Scientist: The surface this nanobody covers is a patchwork of helices and loops on a DUF4157 domain-containing protein from Micromonosporaceae.

Target: MTTPPPPDPAPDPTAGPRGRPALRRWPLARSVLTAVNGTTLAGLAVAVLTGAKVRRGRHGILVAEGYRRKVPPATCFTVGSVIITRRSADWLLHEGRAELLAHESRHAGQYAVLGPLFWPAYWAACGYSYLMTGSYGSRNVFERHAGLERGGYADAPLRPWARKLSRNRNP

Starting nanobody: QVQLVESGGGLVRTGGSLRLSCAASGSLSDEYSRKWYRQAPGLQREWIATIYSSGRVYYASSVEGRFTGSRENEETVYLYLNNLEPEDTAVYYCEVLMFSYADDYWGQGTQVTVSS

The predicted pose of the binder on its target:
Amino acid sequence: MTTPPPPDPAPDPTAGPRGRPALRRWPLARSVLTAVNGTTLAGLAVAVLTGAKVRRGRHGILVAEGYRRKVPPATCFTVGSVIITRRSADWLLHEGRAELLAHESRHAGQYAVLGPLFWPAYWAACGYSYLMTGSYGSRNVFERHAGLERGGYADAPLRPWARKLSRNRNP
Amino acid sequence: QVQLVESGGGLVRTGGSLRLSCAASGSLSDEYSRKWYRQAPGLQREWIATIYSSGRVYYASSVEGRFTGSRENEETVYLYLNNLEPEDTAVYYCEVLMFSYADDYWGQGTQVTVSS
Repeated sequence: MTTPPPPDPAPDPTAGPRGRPALRRWPLARSVLTAVNGTTLAGLAVAVLTGAKVRRGRHGILVAEGYRRKVPPATCFTVGSVIITRRSADWLLHEGRAELLAHESRHAGQYAVLGPLFWPAYWAACGYSYLMTGSYGSRNVFERHAGLERGGYADAPLRPWARKLSRNRNP
Repeated sequence: QVQLVESGGGLVRTGGSLRLSCAASGSLSDEYSRKWYRQAPGLQREWIATIYSSGRVYYASSVEGRFTGSRENEETVYLYLNNLEPEDTAVYYCEVLMFSYADDYWGQGTQVTVSS
């Protein structure tokens, strides 16, 4: 019988970009930055154009509930400070989803820092991850920063050829 | 498709213990997490624990210290219920969330009854 690993720390959707304890003003700064750089407006536009209803979330995050499109193939995704979900806002904000909320809130922070440049950077990271593992998320730096497990990504192994290259880079 | 079977429920007295199991079958390669919930009559479903494919476990504050979750393998997880109280009486459900959160699967539930 194996003992379970210790539980991860309680999720903190206010955590700063590096995962350290949040500055008290980070949720406000994140909301302001995503408003100013236009990415929250893009998220609101997605919600309006797809018929999702926008609700106030927590810590400066908005939730667009009732997303009906099949693309992307995810229950939740983030654009600026807007988390768009196929489920209800109550589903997402429930205590049992605190880790998912923290994961998506980290994406909001990435939008705050990178603005619209997040999109090309994210797609490049997806390409890298796919080449290395066959998964768009397992080696995507943005998904690893947001927390792979908390976001629903498996930690896929490197492809055999990529494993060989990784070992050969040691000095 | 994933099928889930919860088992191990029953009648116990206050202070007793039970082990619930959640056995899943089908295509599990994309499993993101296995979660335990409970629902008492007339109440909303309450989240109890999340067990990731890595074996890491988070608990609701209401059960932390009394309940322990573990993963035996890809198919089977357990929830150990210790120091049970009448307030723990509920149907306990298991949920499998798949990669990308596009699909989730639920079991039928197992009844836990704690007598005074």

Colleague: Numbering is sequential along each chain, without an antibody scheme. All structures and binding changes here are computed, not measured. The parent is the best design so far.

Scientist: The starting nanobody has no reliable pose, so its contacts are unknown. Would Tyr32Asp + Arg56Val + Tyr101Glu, spanning all three CDRs, improve it?

Colleague: No, a predicted setback. This more acidic mutant has no reliable pose either, so contacts cannot explain why.

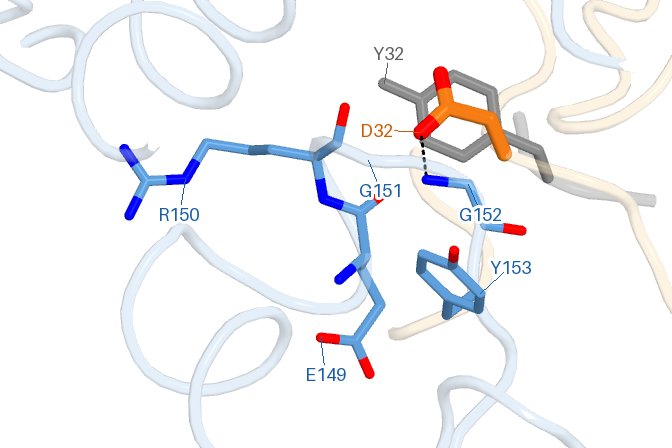
Tyr32Asp near target residues Glu149 to Tyr153, with the old side chain gray, the new orange and the target blue. Throughout, dashed lines are the polar contacts of just the one model drawn; the text goes by what most predictions agree on, which may be fewer bonds.

Scientist: Does Tyr58Lys + Phe99Tyr, in CDR2 and CDR3, make a weaker binder?

Colleague: Yes, weaker in the prediction, again with no trustworthy pose to interpret.

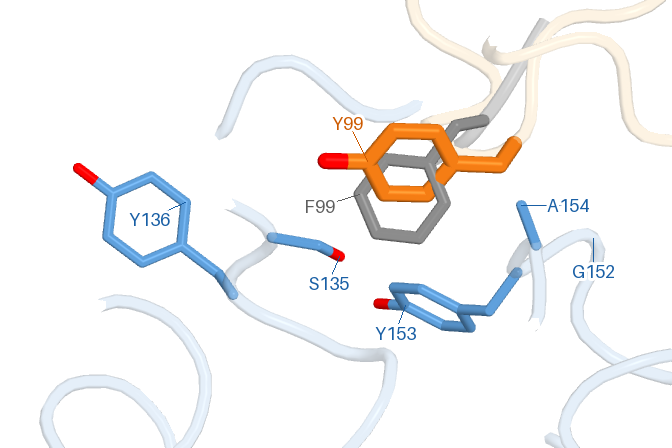
Phe99Tyr near target Ser135, Tyr136 and Tyr153.

Scientist: Does Glu31Ile + Tyr52Leu, in CDR1 and CDR2, hold the target more firmly?

Colleague: Yes, more firmly by prediction, and it becomes the parent. A pose emerges, with Leu52 brushing target Glu149 and Ile31 making no lasting contact. Shedding a charge or a bulky ring may help the loops settle.

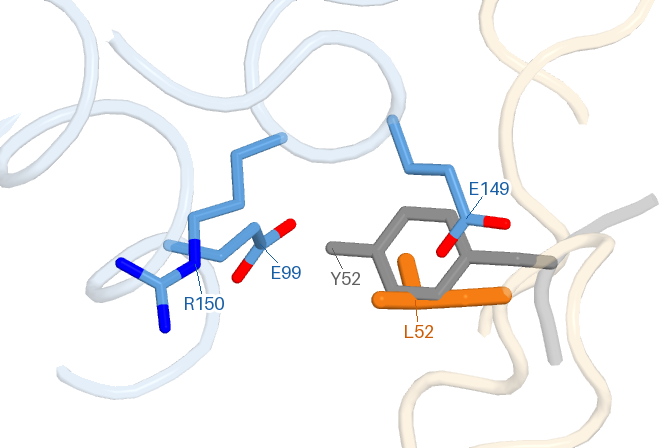
Tyr52Leu near target Glu99, Glu149 and Arg150.

Scientist: Evaluate Ser53Thr + Arg56Gly + Tyr58Pro. In CDR2, Ser53 hydrogen-bonds to target Glu149, Arg56 sits near the like-charged Arg150, and Tyr58 grazes Glu99 and Arg150.

Colleague: A far worse predicted binder, with no dependable pose. Glycine and proline together may unsettle the CDR2 backbone.

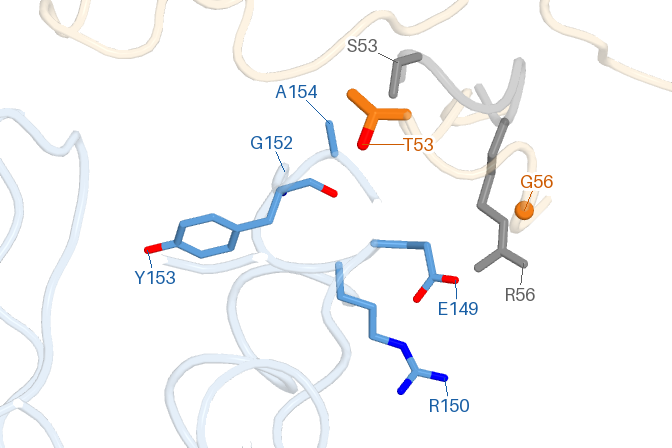
Ser53Thr + Arg56Gly near target Glu149, Arg150 and Tyr153.

Scientist: Is Thr50Ser likely to be harmful? This CDR2 threonine just reaches target Gly96 and Glu99.

Colleague: Yes, likely harmful, and the pose becomes uncertain. Serine keeps the hydroxyl, so the missing methyl may support local shape.

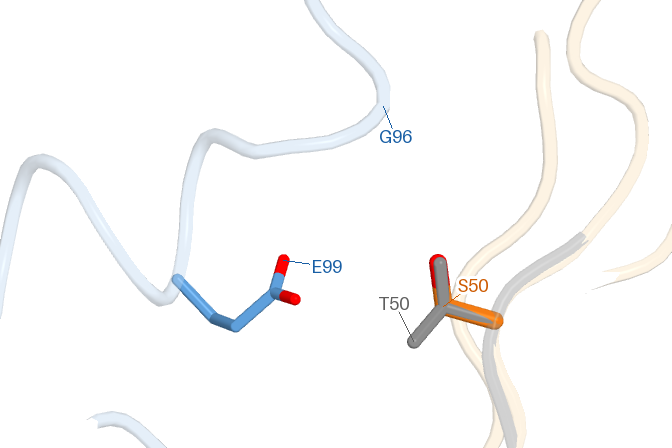
Thr50Ser near target Gly96 and Glu99.

Scientist: Would Phe99Tyr + Ala102Asp + Asp104Leu improve on the parent? In CDR3, Phe99 rests on target Tyr153, Ala102 skims Pro73, Thr75 and Arg86, and Asp104 forms a salt bridge with Arg87.

Colleague: Yes, a predicted improvement, which carries forward. The binder repositions: Tyr99 grazes target Pro73 and Ala74, Asp102 grazes Thr75, and Leu104 lies against Arg87. Binder Lys35 meets target Arg97 despite their like charges. The new fit may outweigh the lost salt bridge, though no single mutation can take credit.

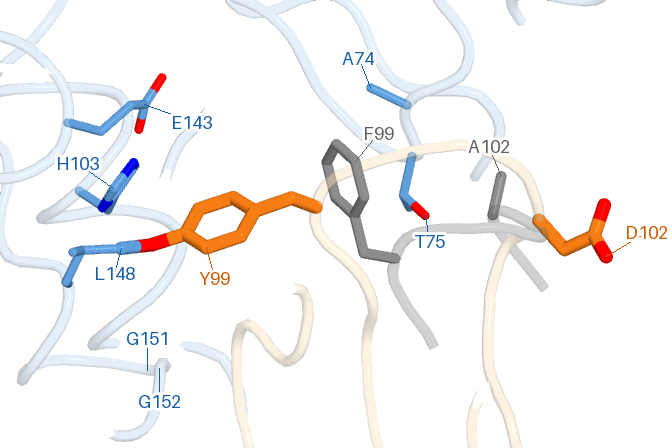
Phe99Tyr + Ala102Asp near target Ala74, Thr75 and Gly151.

Scientist: Does Ser54Arg + Leu104Asp weaken binding? Ser54 sits against target Glu149, and Leu104 against Arg87.

Colleague: Yes, it is predicted to be much weaker, with no credible pose. Both charges look complementary, but arginine may be too bulky here, or Asp104 may not suit the shifted pose.

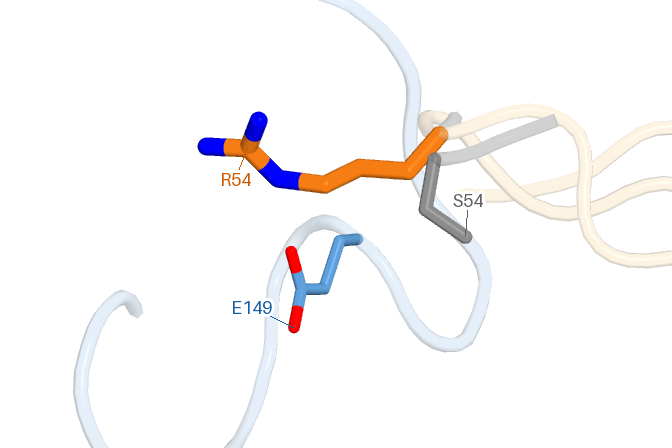
Ser54Arg near target Glu149.

Scientist: Does Asp30Gly bind more firmly? This CDR1 aspartate has no stable contact.

Colleague: No, just as firmly in the model, so the parent stays. Gly30 makes none either, although binder Tyr99 gains contact with target Gly152. There is probably little to lose at position 30 in this pose.

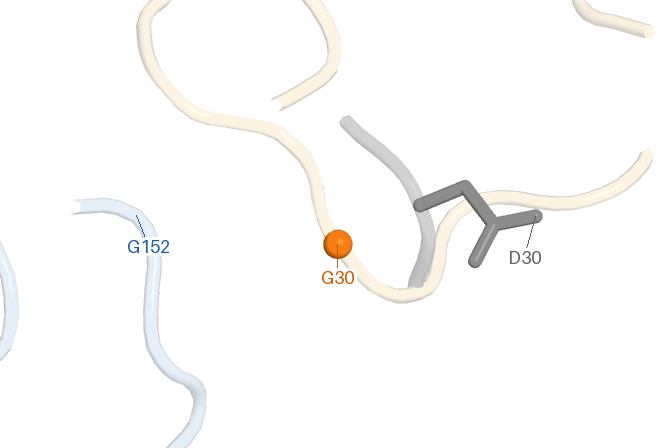
Asp30Gly near target Gly152.

Scientist: Evaluate Ile31Val + Leu52Ile. Ile31 brushes target Gly152, while Leu52 nestles against Glu149 and Arg150.

Colleague: A much worse binder by prediction, without a reliable pose. Isoleucine branches closer to the backbone than leucine and may fit poorly there, but Val31 could contribute.

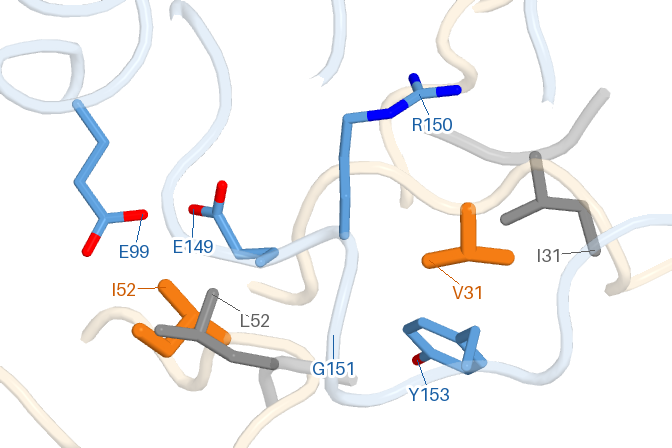
Ile31Val + Leu52Ile near target Glu149, Arg150 and Tyr153.

Scientist: Is Tyr32Gln + Thr50Gln likely to hurt? Tyr32 lies on target Leu100 and Gly151, and Thr50 still skims Gly96 and Glu99.

Colleague: Yes, likely very harmful, leaving no clear pose. Glutamine may replace the ring's flat surface poorly, or crowd position 50.

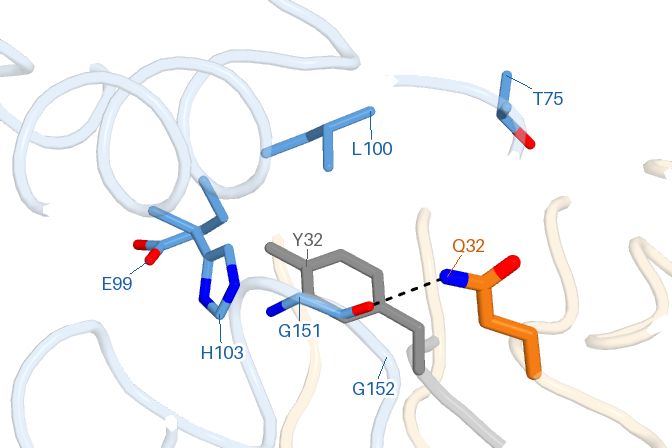
Tyr32Gln near target Glu99, Leu100 and Gly151.

Scientist: Would Arg56Tyr + Ser100Ile be an improvement? Arg56 now has no lasting contact, and Ser100 grazes target Pro73.

Colleague: Yes, a predicted improvement and the new parent. Tyr56 lies on target Ala10 and Pro11, and Ile100 forms a backbone-to-backbone hydrogen bond with Ala74. As the pose shifts, binder Tyr32 meets target Glu99, Trp47 meets His94, and Thr50 bonds to Gly96's backbone. A ring plausibly suits the proline-rich stretch, while isoleucine may favor an extended backbone.

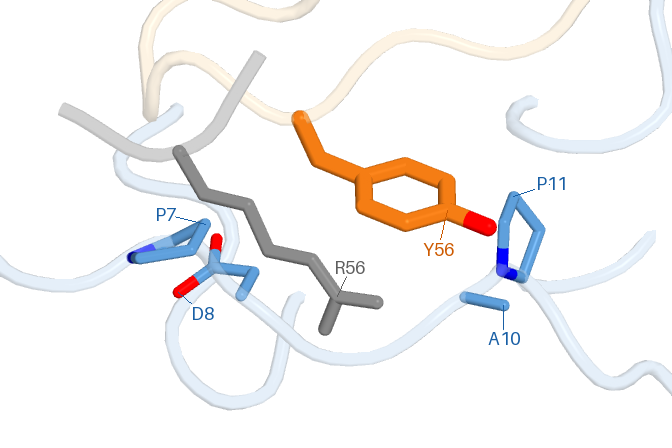
Arg56Tyr near target Pro7, Asp8, Ala10 and Pro11.

Scientist: Does Arg34Met, at a CDR1 position with no steady contact, weaken binding?

Colleague: Not weaker; predicted stronger, in fact, so it is kept. Met34 has no steady contact either. The pose moves again, giving up those three gains by Tyr32, Trp47 and Thr50, while binder Ser54 hydrogen-bonds to target Glu149 and Tyr99 meets Gly151. The effect seems indirect, perhaps through loop packing or reduced positive charge.

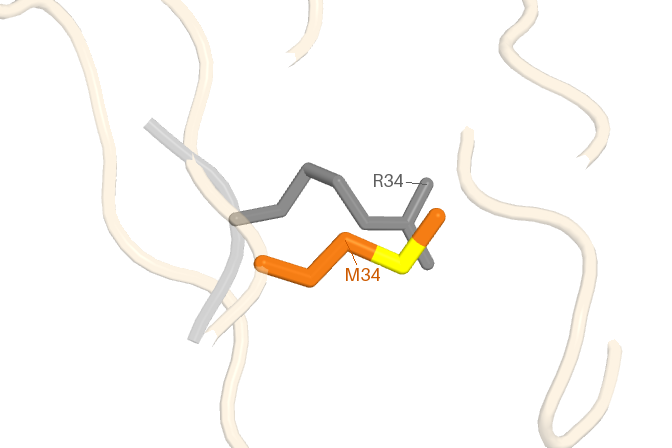
Arg34Met, with no target residue close enough to be drawn.

Scientist: Does Asp30Asn bind more firmly? Asp30 now lightly touches target Gly152, Tyr153 and Ala154.

Colleague: No, less firmly, the model predicts. Asn30 grazes only Ala154, and binder Leu52 loses its packing on target Glu149. The carboxylate, dispensable earlier, may matter now that it reaches the target.

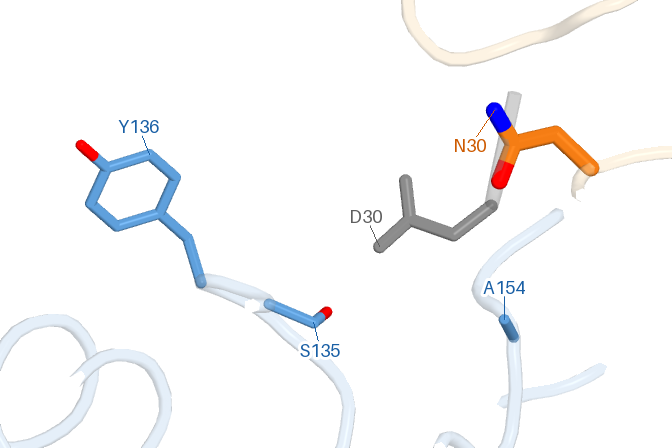
Asp30Asn near target Ser135, Tyr136 and Ala154.

Scientist: Evaluate Tyr32Asn + Leu52Pro. Tyr32 shares a backbone hydrogen bond with target Gly152, and Leu52 rests on Glu149.

Colleague: A far worse predicted binder, with no dependable pose. Proline may distort CDR2, and losing the ring may loosen CDR1.

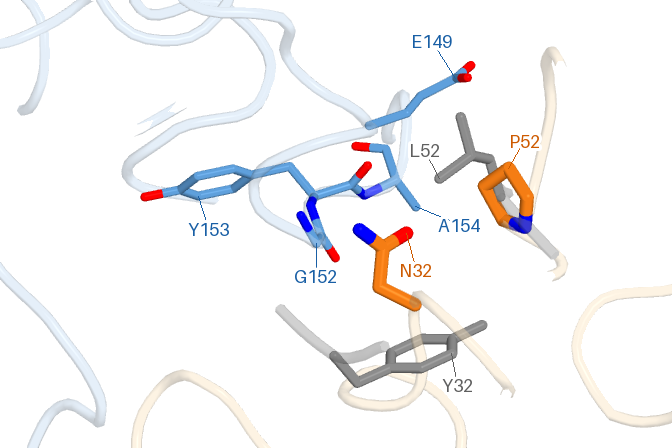
Tyr32Asn + Leu52Pro near target Glu149, Gly152 and Tyr153.

Scientist: Is Tyr56Leu + Tyr59Leu likely to be harmful? These CDR2 tyrosines lie against target Asp8 and Pro7, respectively.

Colleague: No, likely neutral, and the parent stays. The leucines keep both contacts, binder Val57 adds a backbone hydrogen bond with target Asp8, and Thr68 meets Pro4. Nonpolar bulk seems sufficient, so the rings look optional.

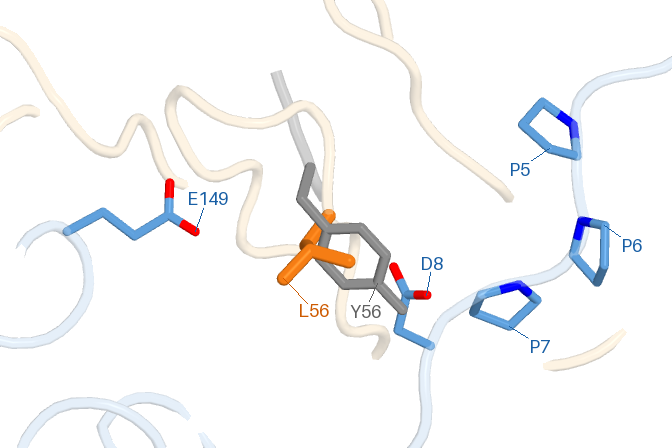
Tyr56Leu near target Pro6, Pro7 and Asp8.

Scientist: Would Ile31Ala + Ser54Asn improve on the parent? Ile31 sits on target Gly152 and Tyr153, and Ser54 hydrogen-bonds to Glu149.

Colleague: Yes, a predicted improvement. Ala31 keeps both contacts, while Asn54 trades the hydrogen bond for packing on Glu149. Binder Asp30 now presses against target Ser135 and Tyr153 and bonds to Tyr136's backbone. A smaller residue 31 may let CDR1 settle closer, though the two mutations are not separated.

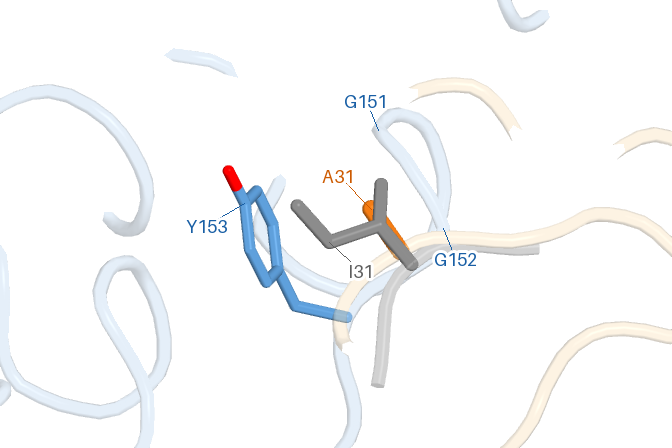
Ile31Ala near target Gly151, Gly152 and Tyr153.

Scientist: Which design is best overall?

Colleague: That mutant, predicted to bind far better than the start, with a confidently modelled interface.

Final nanobody: QVQLVESGGGLVRTGGSLRLSCAASGSLSDAYSMKWYRQAPGLQREWIATILSNGYVYYASSVEGRFTGSRENEETVYLYLNNLEPEDTAVYYCEVLMYIYDDLYWGQGTQVTVSS

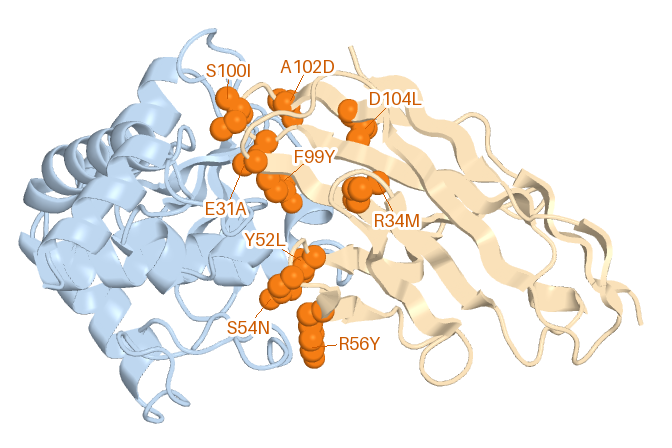
The final complex, with the target pale blue, the binder pale orange and side chains differing from the start as orange spheres.

Scientist: What does this target want from a binder?

Colleague: The predictions favor a close fit along target Glu149 to Ala154, supplied by the binder's small Ala31, Tyr32's backbone, nonpolar Leu52 and compact, polar Ser53 and Asn54. Beside them, acidic Asp30 bonds to target Ser135 and Tyr136. Tyrosine or leucine at binder position 56 covers the proline-rich stretch, and uncharged Met34 helps indirectly.

In CDR3, Tyr99 and Ile100 pair through their backbones with target Thr75 and Ala74, while Asp102 forms a salt bridge with Arg87 and Leu104 packs against it. Binder Glu95 and Lys35 form salt bridges with target Arg97 and Glu99, though neither is varied here.

The predictions argue against serine at binder position 50 and asparagine at 30. Less certainly, because these come in combinations, they disfavor prolines in CDR2, arginine at 54, isoleucine at 52 and replacing Tyr32 with a smaller polar residue.